Q: The target is an SMI1/KNR4 family protein from Hymenobacter, or possibly one domain of it.

Target sequence: MEIERFVEQVTACRPTAEELRARYANPDYEREVDRQFDVQVVNAVQAGRTQLETLLTGTTLPQLSIAGIQWNSAFEPLEESGWEPMLHFASFHEDYLCVSADFRTLYYFDYHCLFQDTNNVVSWPYRDASFLEAVLFLLRVDTAFEYRNQVPEAGAFRTLRDLLGEGSDQFAYTVMAQYAP

Starting minibinder, 71 residues: MSMSEEDAEEIDELVEEILEAAEEAAASGSMSDEDIEEFAYMAEFIRDNKGNFKSQYAFALLRYILDQLQK

Backbone model:
Amino acid sequence: MEIERFVEQVTACRPTAEELRARYANPDYEREVDRQFDVQVVNAVQAGRTQLETLLTGTTLPQLSIAGIQWNSAFEPLEESGWEPMLHFASFHEDYLCVSADFRTLYYFDYHCLFQDTNNVVSWPYRDASFLEAVLFLLRVDTAFEYRNQVPEAGAFRTLRDLLGEGSDQFAYTVMAQYAP
Amino acid sequence: MSMSEEDAEEIDELVEEILEAAEEAAASGSMSDEDIEEFAYMAEFIRDNKGNFKSQYAFALLRYILDQLQK
């Protein structure tokens, strides 16, 4: 998926004024949420950039929280003894979302797991070709749930896992558990 | 993250119940084989990876799966 199409599709997920009003009692929140969905491309697409790099540094998408994911404004280096160099790019609630510095591996973990309970550091191969589609799919599930009270279908778990790539089961299921009634 | 022995045992019991419900759904034809296989896979994944789940997420998913299989 190209970045220009991605930002168009994110904007298309914007809740209606009626949906925002029904969800929020405060017009200031309504306007702020509406503004956050107005995602823009802010830098020219650079050859050799991953979809994750393009999303984080080439768009205003980081202003929009999706499904409990809070984006960093930039990649933050994370170097801890015993671990490959990583870049912290987002949080899922209080947990870290990182990518290896060579952009081959995605990581999901509670920070203390780097030092204790290291078997709980979750990782899987980064699938670049479908990363923007994964983010967009998750936004669609999140907005359907939050604004229209729609619970995801059985196939949604498989779809997210497939878009995130082989080995993403742990992260995909954890995120989607938020929508299990 | 650590899971209590009580929670781990309850998860094992719930997964056994889910796998039984999956066999019943397959026999009745109430659900597609693809969806049944996915639900069984999810339940087995949660059972086999308990230490990576917060208990509340594991239980929410397993209860959702069981509910879907029994409809």

Where do they meet?

A: The binder's second and third helices lie against a largely helical patch of the target. Their nonpolar side chains gather around the target's Phe157 and Tyr173, while acidic ones pair with its Arg158 and Arg161. All structures and binding effects here come from computation, not measurement. Residues mentioned with numbers up to 71 belong to the binder, and higher ones to the target.

Q: The binder's Phe53, in a loop, rests against Gln170 and Tyr173. Is predicted binding diminished with aspartate in place of Phe53?

A: Yes, greatly. No reliable bound arrangement emerges. A small, charged side chain probably cannot replace the ring's broad nonpolar surface.

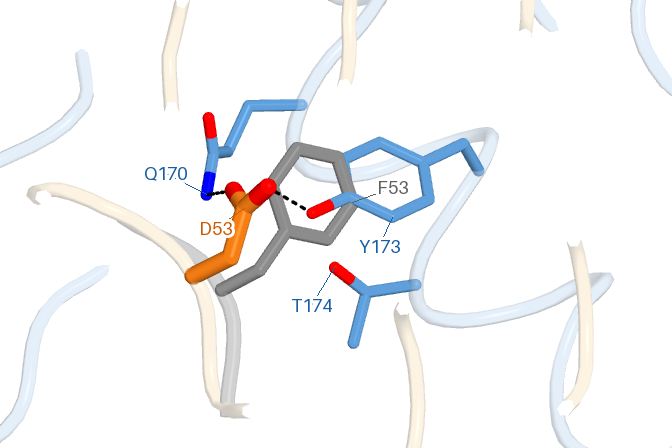
Aspartate in place of Phe53 near Gln170, Tyr173 and Thr174, with the old side chain gray, the new one orange and target residues blue. These views use one predicted model apiece and draw its polar contacts as dashes; the text follows the consensus of the predictions, so the two can differ.

Q: Met1 grazes His112 and Asp117, and Glu38 forms salt bridges with Arg158 and Arg161. Rate isoleucine in place of Met1 plus glutamine in place of Glu38 as positive, negative or null for predicted affinity.

A: Negative, most likely. Ile1 only brushes His112. Gln38 still lies against Arg158 but loses both salt bridges, making the missing charge the likelier cause.

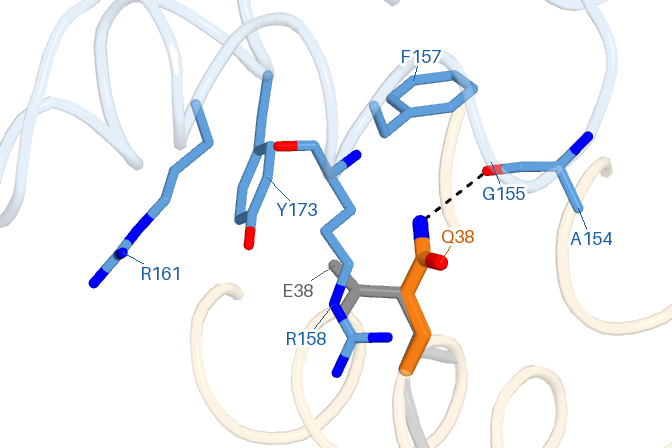
Glutamine in place of Glu38, with Arg158, Arg161 and neighbouring target residues.

Q: Met42 sits against Phe157 and Tyr173, while Asn49 hardly reaches Gln170. Is the variant with tryptophan in place of Met42 and leucine in place of Asn49 a poorer binder than the working design, the best so far?

A: Yes, it is predicted to be far poorer, with no dependable placement on the target. Tryptophan may fit badly against those rings, though the swaps cannot be judged separately.

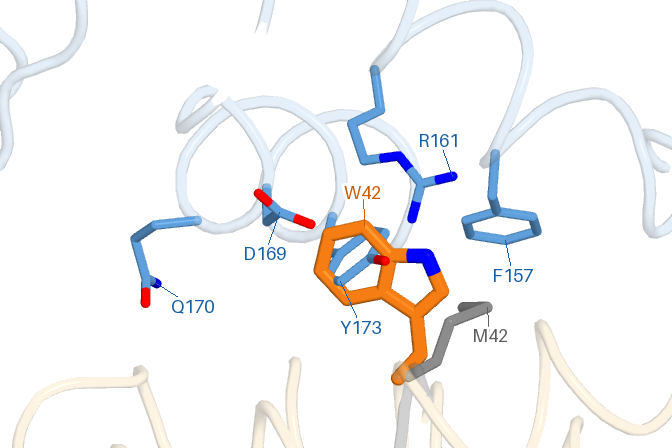
Tryptophan in place of Met42, laid onto the earlier design's pose beside Phe157 and Tyr173.

Q: Asn52 touches Val122 and Gln170, with a backbone hydrogen bond to the latter. Asp67 has no steady contact. What is the expected outcome of lysine in place of Asn52 and arginine in place of Asp67?

A: Likely improved, and this becomes the working design. Lys52 keeps the Val122 contact and the backbone bond, and adds a hydrogen bond to Asn119's backbone. Arg67 bonds to the backbone of Pro181. Elsewhere, Gly51 gains a backbone hydrogen bond to Asn120, and Lys54 a salt bridge with Asp95. The longer side chains seem to reach new partners at the site's edges, but neither earns sole credit.

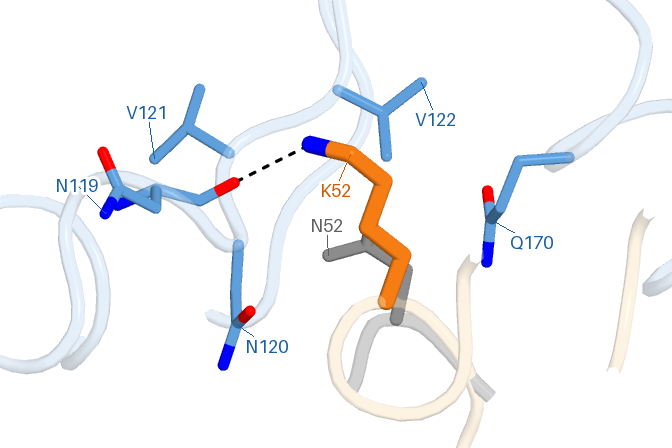
Lysine in place of Asn52, with Asn119, Asn120, Val122 and Gln170.

Q: Starting from those Asp95 and Pro181 contacts, do asparagine in place of Lys54 and lysine in place of Arg67 push predicted affinity up or down?

A: Down, sharply. Neither new residue holds a steady contact. Lys52 settles against Gln170 but loses its bond to Asn119, and Leu61 leaves Ala177. Positive charge alone seems insufficient for the Pro181 bond, although the lost salt bridge could also explain the drop.

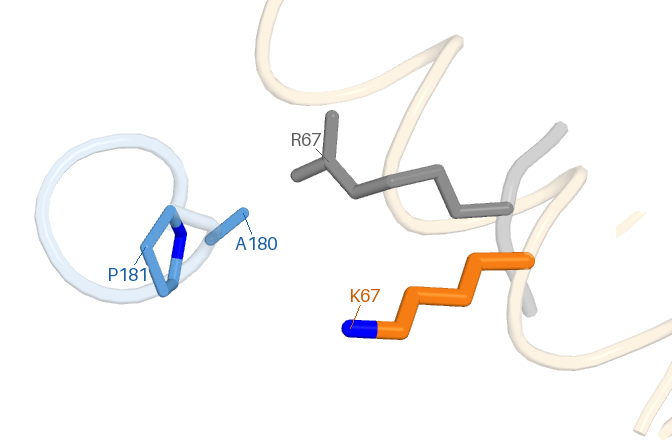
Lysine in place of Arg67, with Ala180 and Pro181.

Q: Tyr64 leans on Phe157 and Ala180 and hydrogen-bonds to Pro152's backbone. Categorise phenylalanine in place of Tyr64: affinity-enhancing, affinity-reducing or affinity-neutral.

A: Affinity-enhancing in the model, so it is carried forward. Phe64 keeps both packing contacts and gives up the hydrogen bond. The hydroxyl may cost more to shield from water than its bond repays.

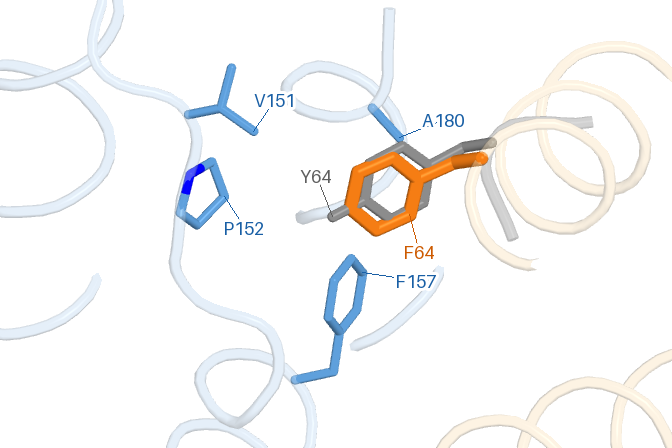
Phenylalanine in place of Tyr64, with Val151, Pro152, Phe157 and Ala180.

Q: Phe39 contacts Ala154, and Phe64 contacts Phe157 and Ala180. Is predicted binding diminished with methionine in place of Phe39 and alanine in place of Phe64?

A: Yes, severely. Met39 still meets Ala154, but Ala64 reaches only Ala180. Asp35 also loses Ala154, and Leu61 loses Ala177. Removing the ring beside Phe157 plausibly leaves a gap, though Met39 may contribute.

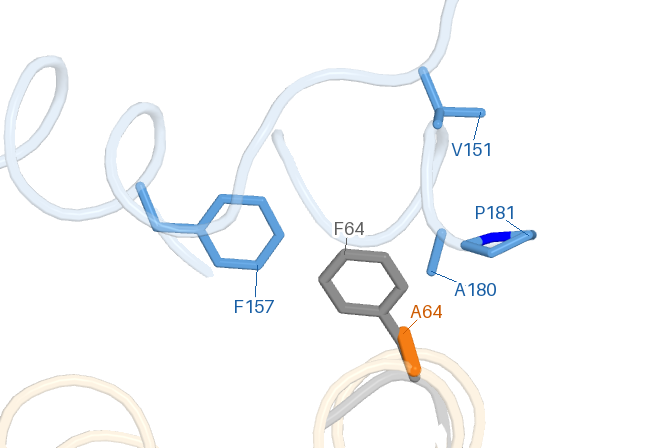
Alanine in place of Phe64, with Val151, Phe157, Ala180 and Pro181.

Q: Tyr41 hydrogen-bonds to Asp169, while Lys52 engages Asn119, Val122 and Gln170. How would you rate valine in place of Tyr41 with histidine in place of Lys52 for predicted affinity?

A: Strongly negative, most likely. His52 retains lysine's contacts and adds packing against Asn120 and Gln170, but Val41 has no steady partner. Asp35 loses Ala154, and Glu38 its bridge to Arg161. That points toward the missing tyrosine without isolating it.

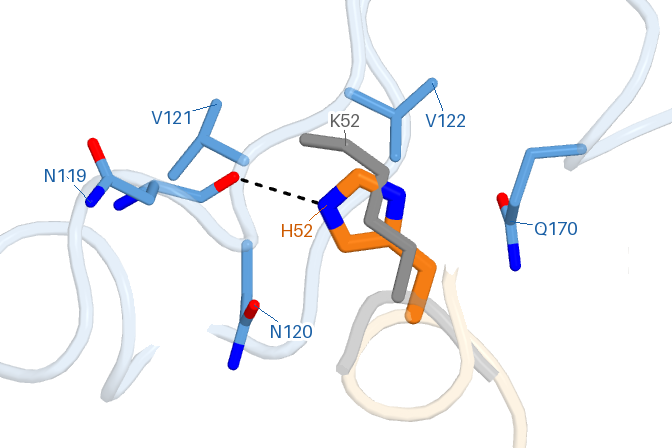
Histidine in place of Lys52, with Asn119, Asn120, Val122 and Gln170.

Q: Met1 now skims Asp110 and His112, and Phe45 lies across Asp169, Gln170 and Tyr173. Do glutamate in place of Met1 and tyrosine in place of Phe45 make a poorer binder?

A: No, an about equivalent one by prediction, so the working design stands. Tyr45 keeps the same partners, suggesting room for a hydroxyl. Glu1 comes near the like-charged Asp117 with no evident net penalty.

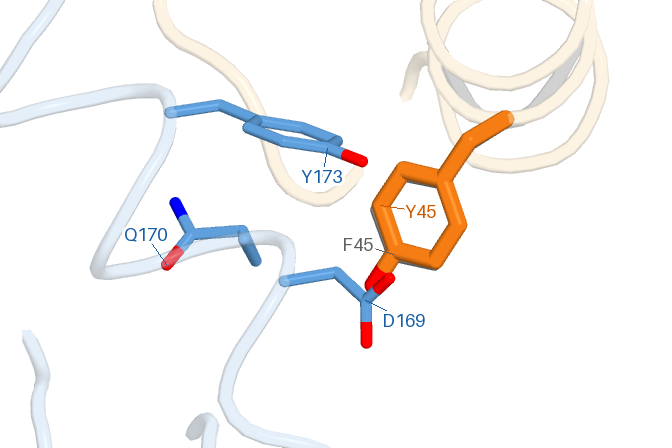
Tyrosine in place of Phe45, with Asp169, Gln170 and Tyr173.

Q: Leu61 nestles against Phe157, Tyr173 and Ala177, and Arg67 bonds to Pro181. Report the expected outcome of phenylalanine in place of Leu61 with isoleucine in place of Arg67.

A: Likely much impaired. Phe61 keeps leucine's partners and Phe64 gains contact with Pro181, but Ile67 makes no lasting contact. Losing arginine's bond is a plausible cause, as is crowding by the larger ring.

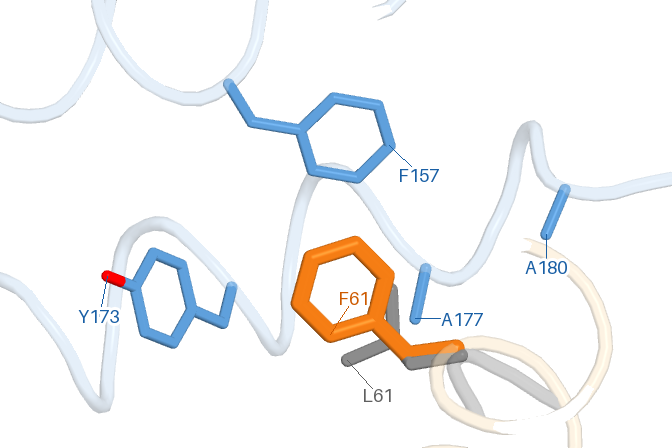
Phenylalanine in place of Leu61, with Phe157, Tyr173, Ala177 and Ala180.

Q: Met1 has only its glancing contacts, and Gly51 has its backbone bond to Asn120. Which way do glycine in place of Met1 and aspartate in place of Gly51 push predicted affinity?

A: Neither direction, it seems, and neither swap is kept. Gly1 brushes Asp117 and Asn120. Asp51 merely grazes Asn120, so that backbone bond appears dispensable.

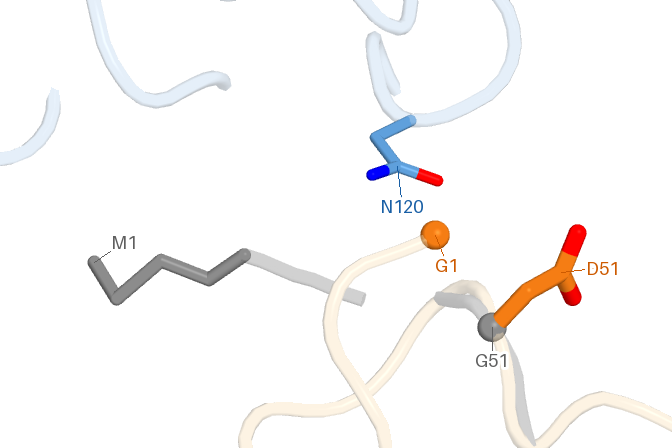
Glycine in place of Met1 and aspartate in place of Gly51 near Asn120, with the old binder laid onto the new pose.

Q: Asp35 touches Ala154, and Leu61 touches Phe157, Tyr173 and Ala177. How would you categorise tyrosine in place of Asp35 with arginine in place of Leu61?

A: Heavily affinity-reducing in the model, which finds no convincing complex. Putting a charge among those largely nonpolar neighbours is probably costly, though tyrosine's bulk may also interfere.

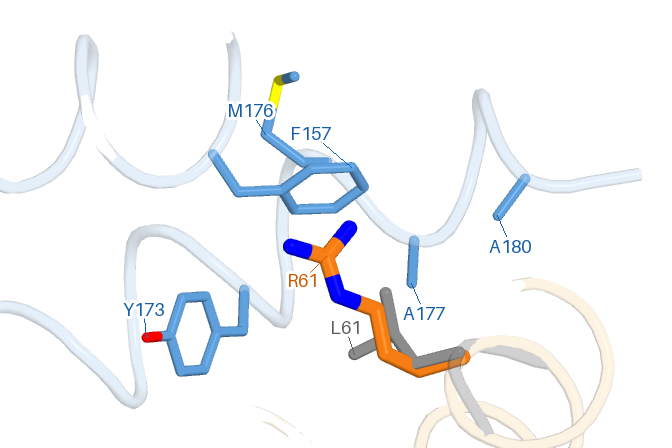
Arginine in place of Leu61, laid onto the earlier design's pose beside Phe157, Tyr173 and Ala177.

Q: Met42 lies against Phe157 and Tyr173. Is predicted binding diminished with just leucine in place of Met42?

A: Yes, by a wide margin. Leu42 touches both rings, and Tyr41 gains packing against Tyr173, so the contacts do not explain the loss. Methionine's flexible, unbranched chain may fit where leucine's branch, and perhaps tryptophan's bulk, cannot.

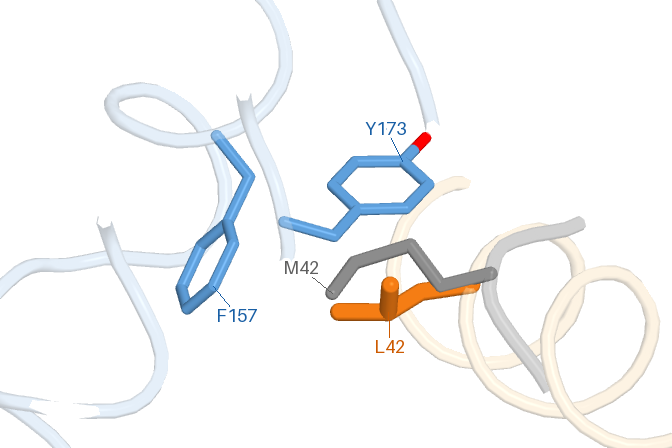
Leucine in place of Met42, with Phe157 and Tyr173.

Q: Tyr57 rests on Phe92, Thr174 and Ala177, while Ala60 scarcely meets Ala177 and Ala180. Rate valine in place of Tyr57 with threonine in place of Ala60 for predicted affinity.

A: Positive, most likely, and both join the working design. Val57 keeps only Thr174, and Thr60 touches as lightly as alanine. The contacts offer no clear reason. A smaller residue at 57 might let the helix settle better, but either swap could be responsible.

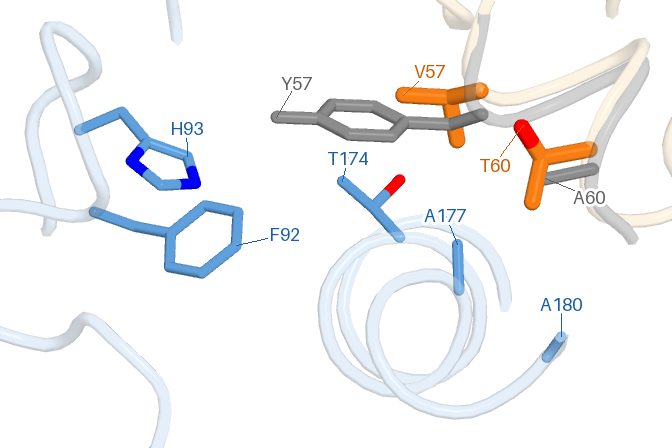
Valine in place of Tyr57 and threonine in place of Ala60, with Phe92, Thr174, Ala177 and Ala180.

Q: Met42 still meets Phe157 and Tyr173, and Lys52 bonds to Asn119 and Gln170. Do leucine in place of Met42 and glutamine in place of Lys52 make a poorer binder?

A: Yes, a far poorer one by prediction. Leu42 keeps both partners. Gln52 retains the backbone bond to Gln170 but loses Asn119, and Glu38 loses its bridge to Arg161. Leucine alone already gives a large predicted drop, so glutamine's share is uncertain.

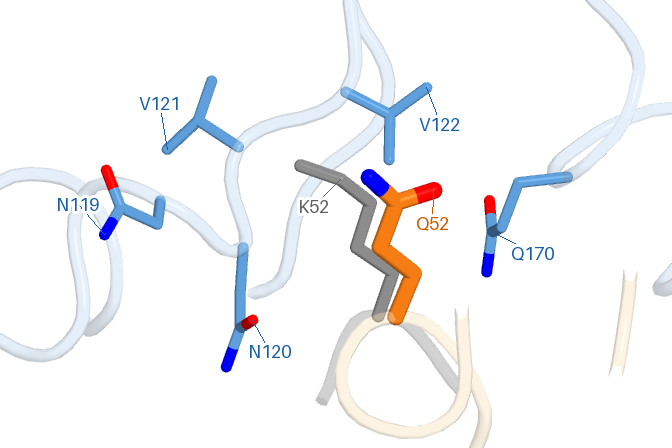
Glutamine in place of Lys52, with Asn119, Asn120, Val122 and Gln170.

Q: Which design comes out best overall?

A: The one carrying Lys52, Val57, Thr60, Phe64 and Arg67. It is predicted to bind far better than the start, with a confidently modelled interface.

Final sequence: MSMSEEDAEEIDELVEEILEAAEEAAASGSMSDEDIEEFAYMAEFIRDNKGKFKSQVAFTLLRFILRQLQK

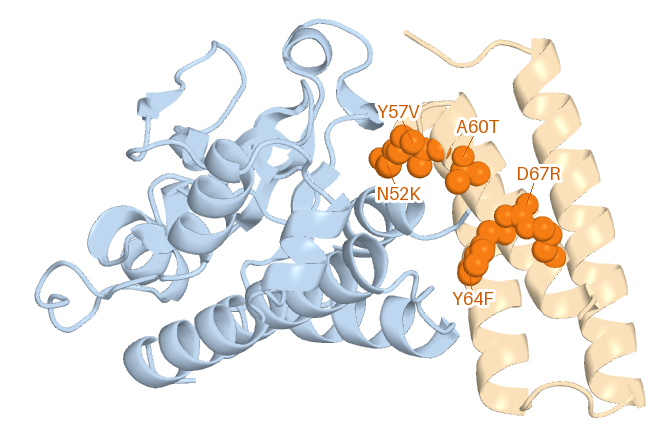
The final complex, with the target pale blue, the binder pale orange and side chains that differ from the start as orange spheres.

Q: What does this target want from a binder?

A: The predictions favor a closely fitted nonpolar centre around the target's Phe157 and Tyr173: methionine at binder position 42, phenylalanine at 53 and 64, leucine at 61, and either phenylalanine or tyrosine at 45. Around it, they favor Glu38 facing the target's arginines, Tyr41 reaching Asp169, Lys52 reaching Asn119, Lys54 pairing with Asp95, and Arg67 bonding to Pro181, along with the Val57 and Thr60 pair. The evidence for those surrounding positions, and for Leu61, comes from combined swaps. Positions 1 and 51 appear tolerant.

The predictions argue against putting charge into the centre, placing branched or bulky side chains at 42, removing the ring at 64, or giving up the charged contacts at the rim. More contacts do not reliably mean better predicted binding here, and fit seems to matter more.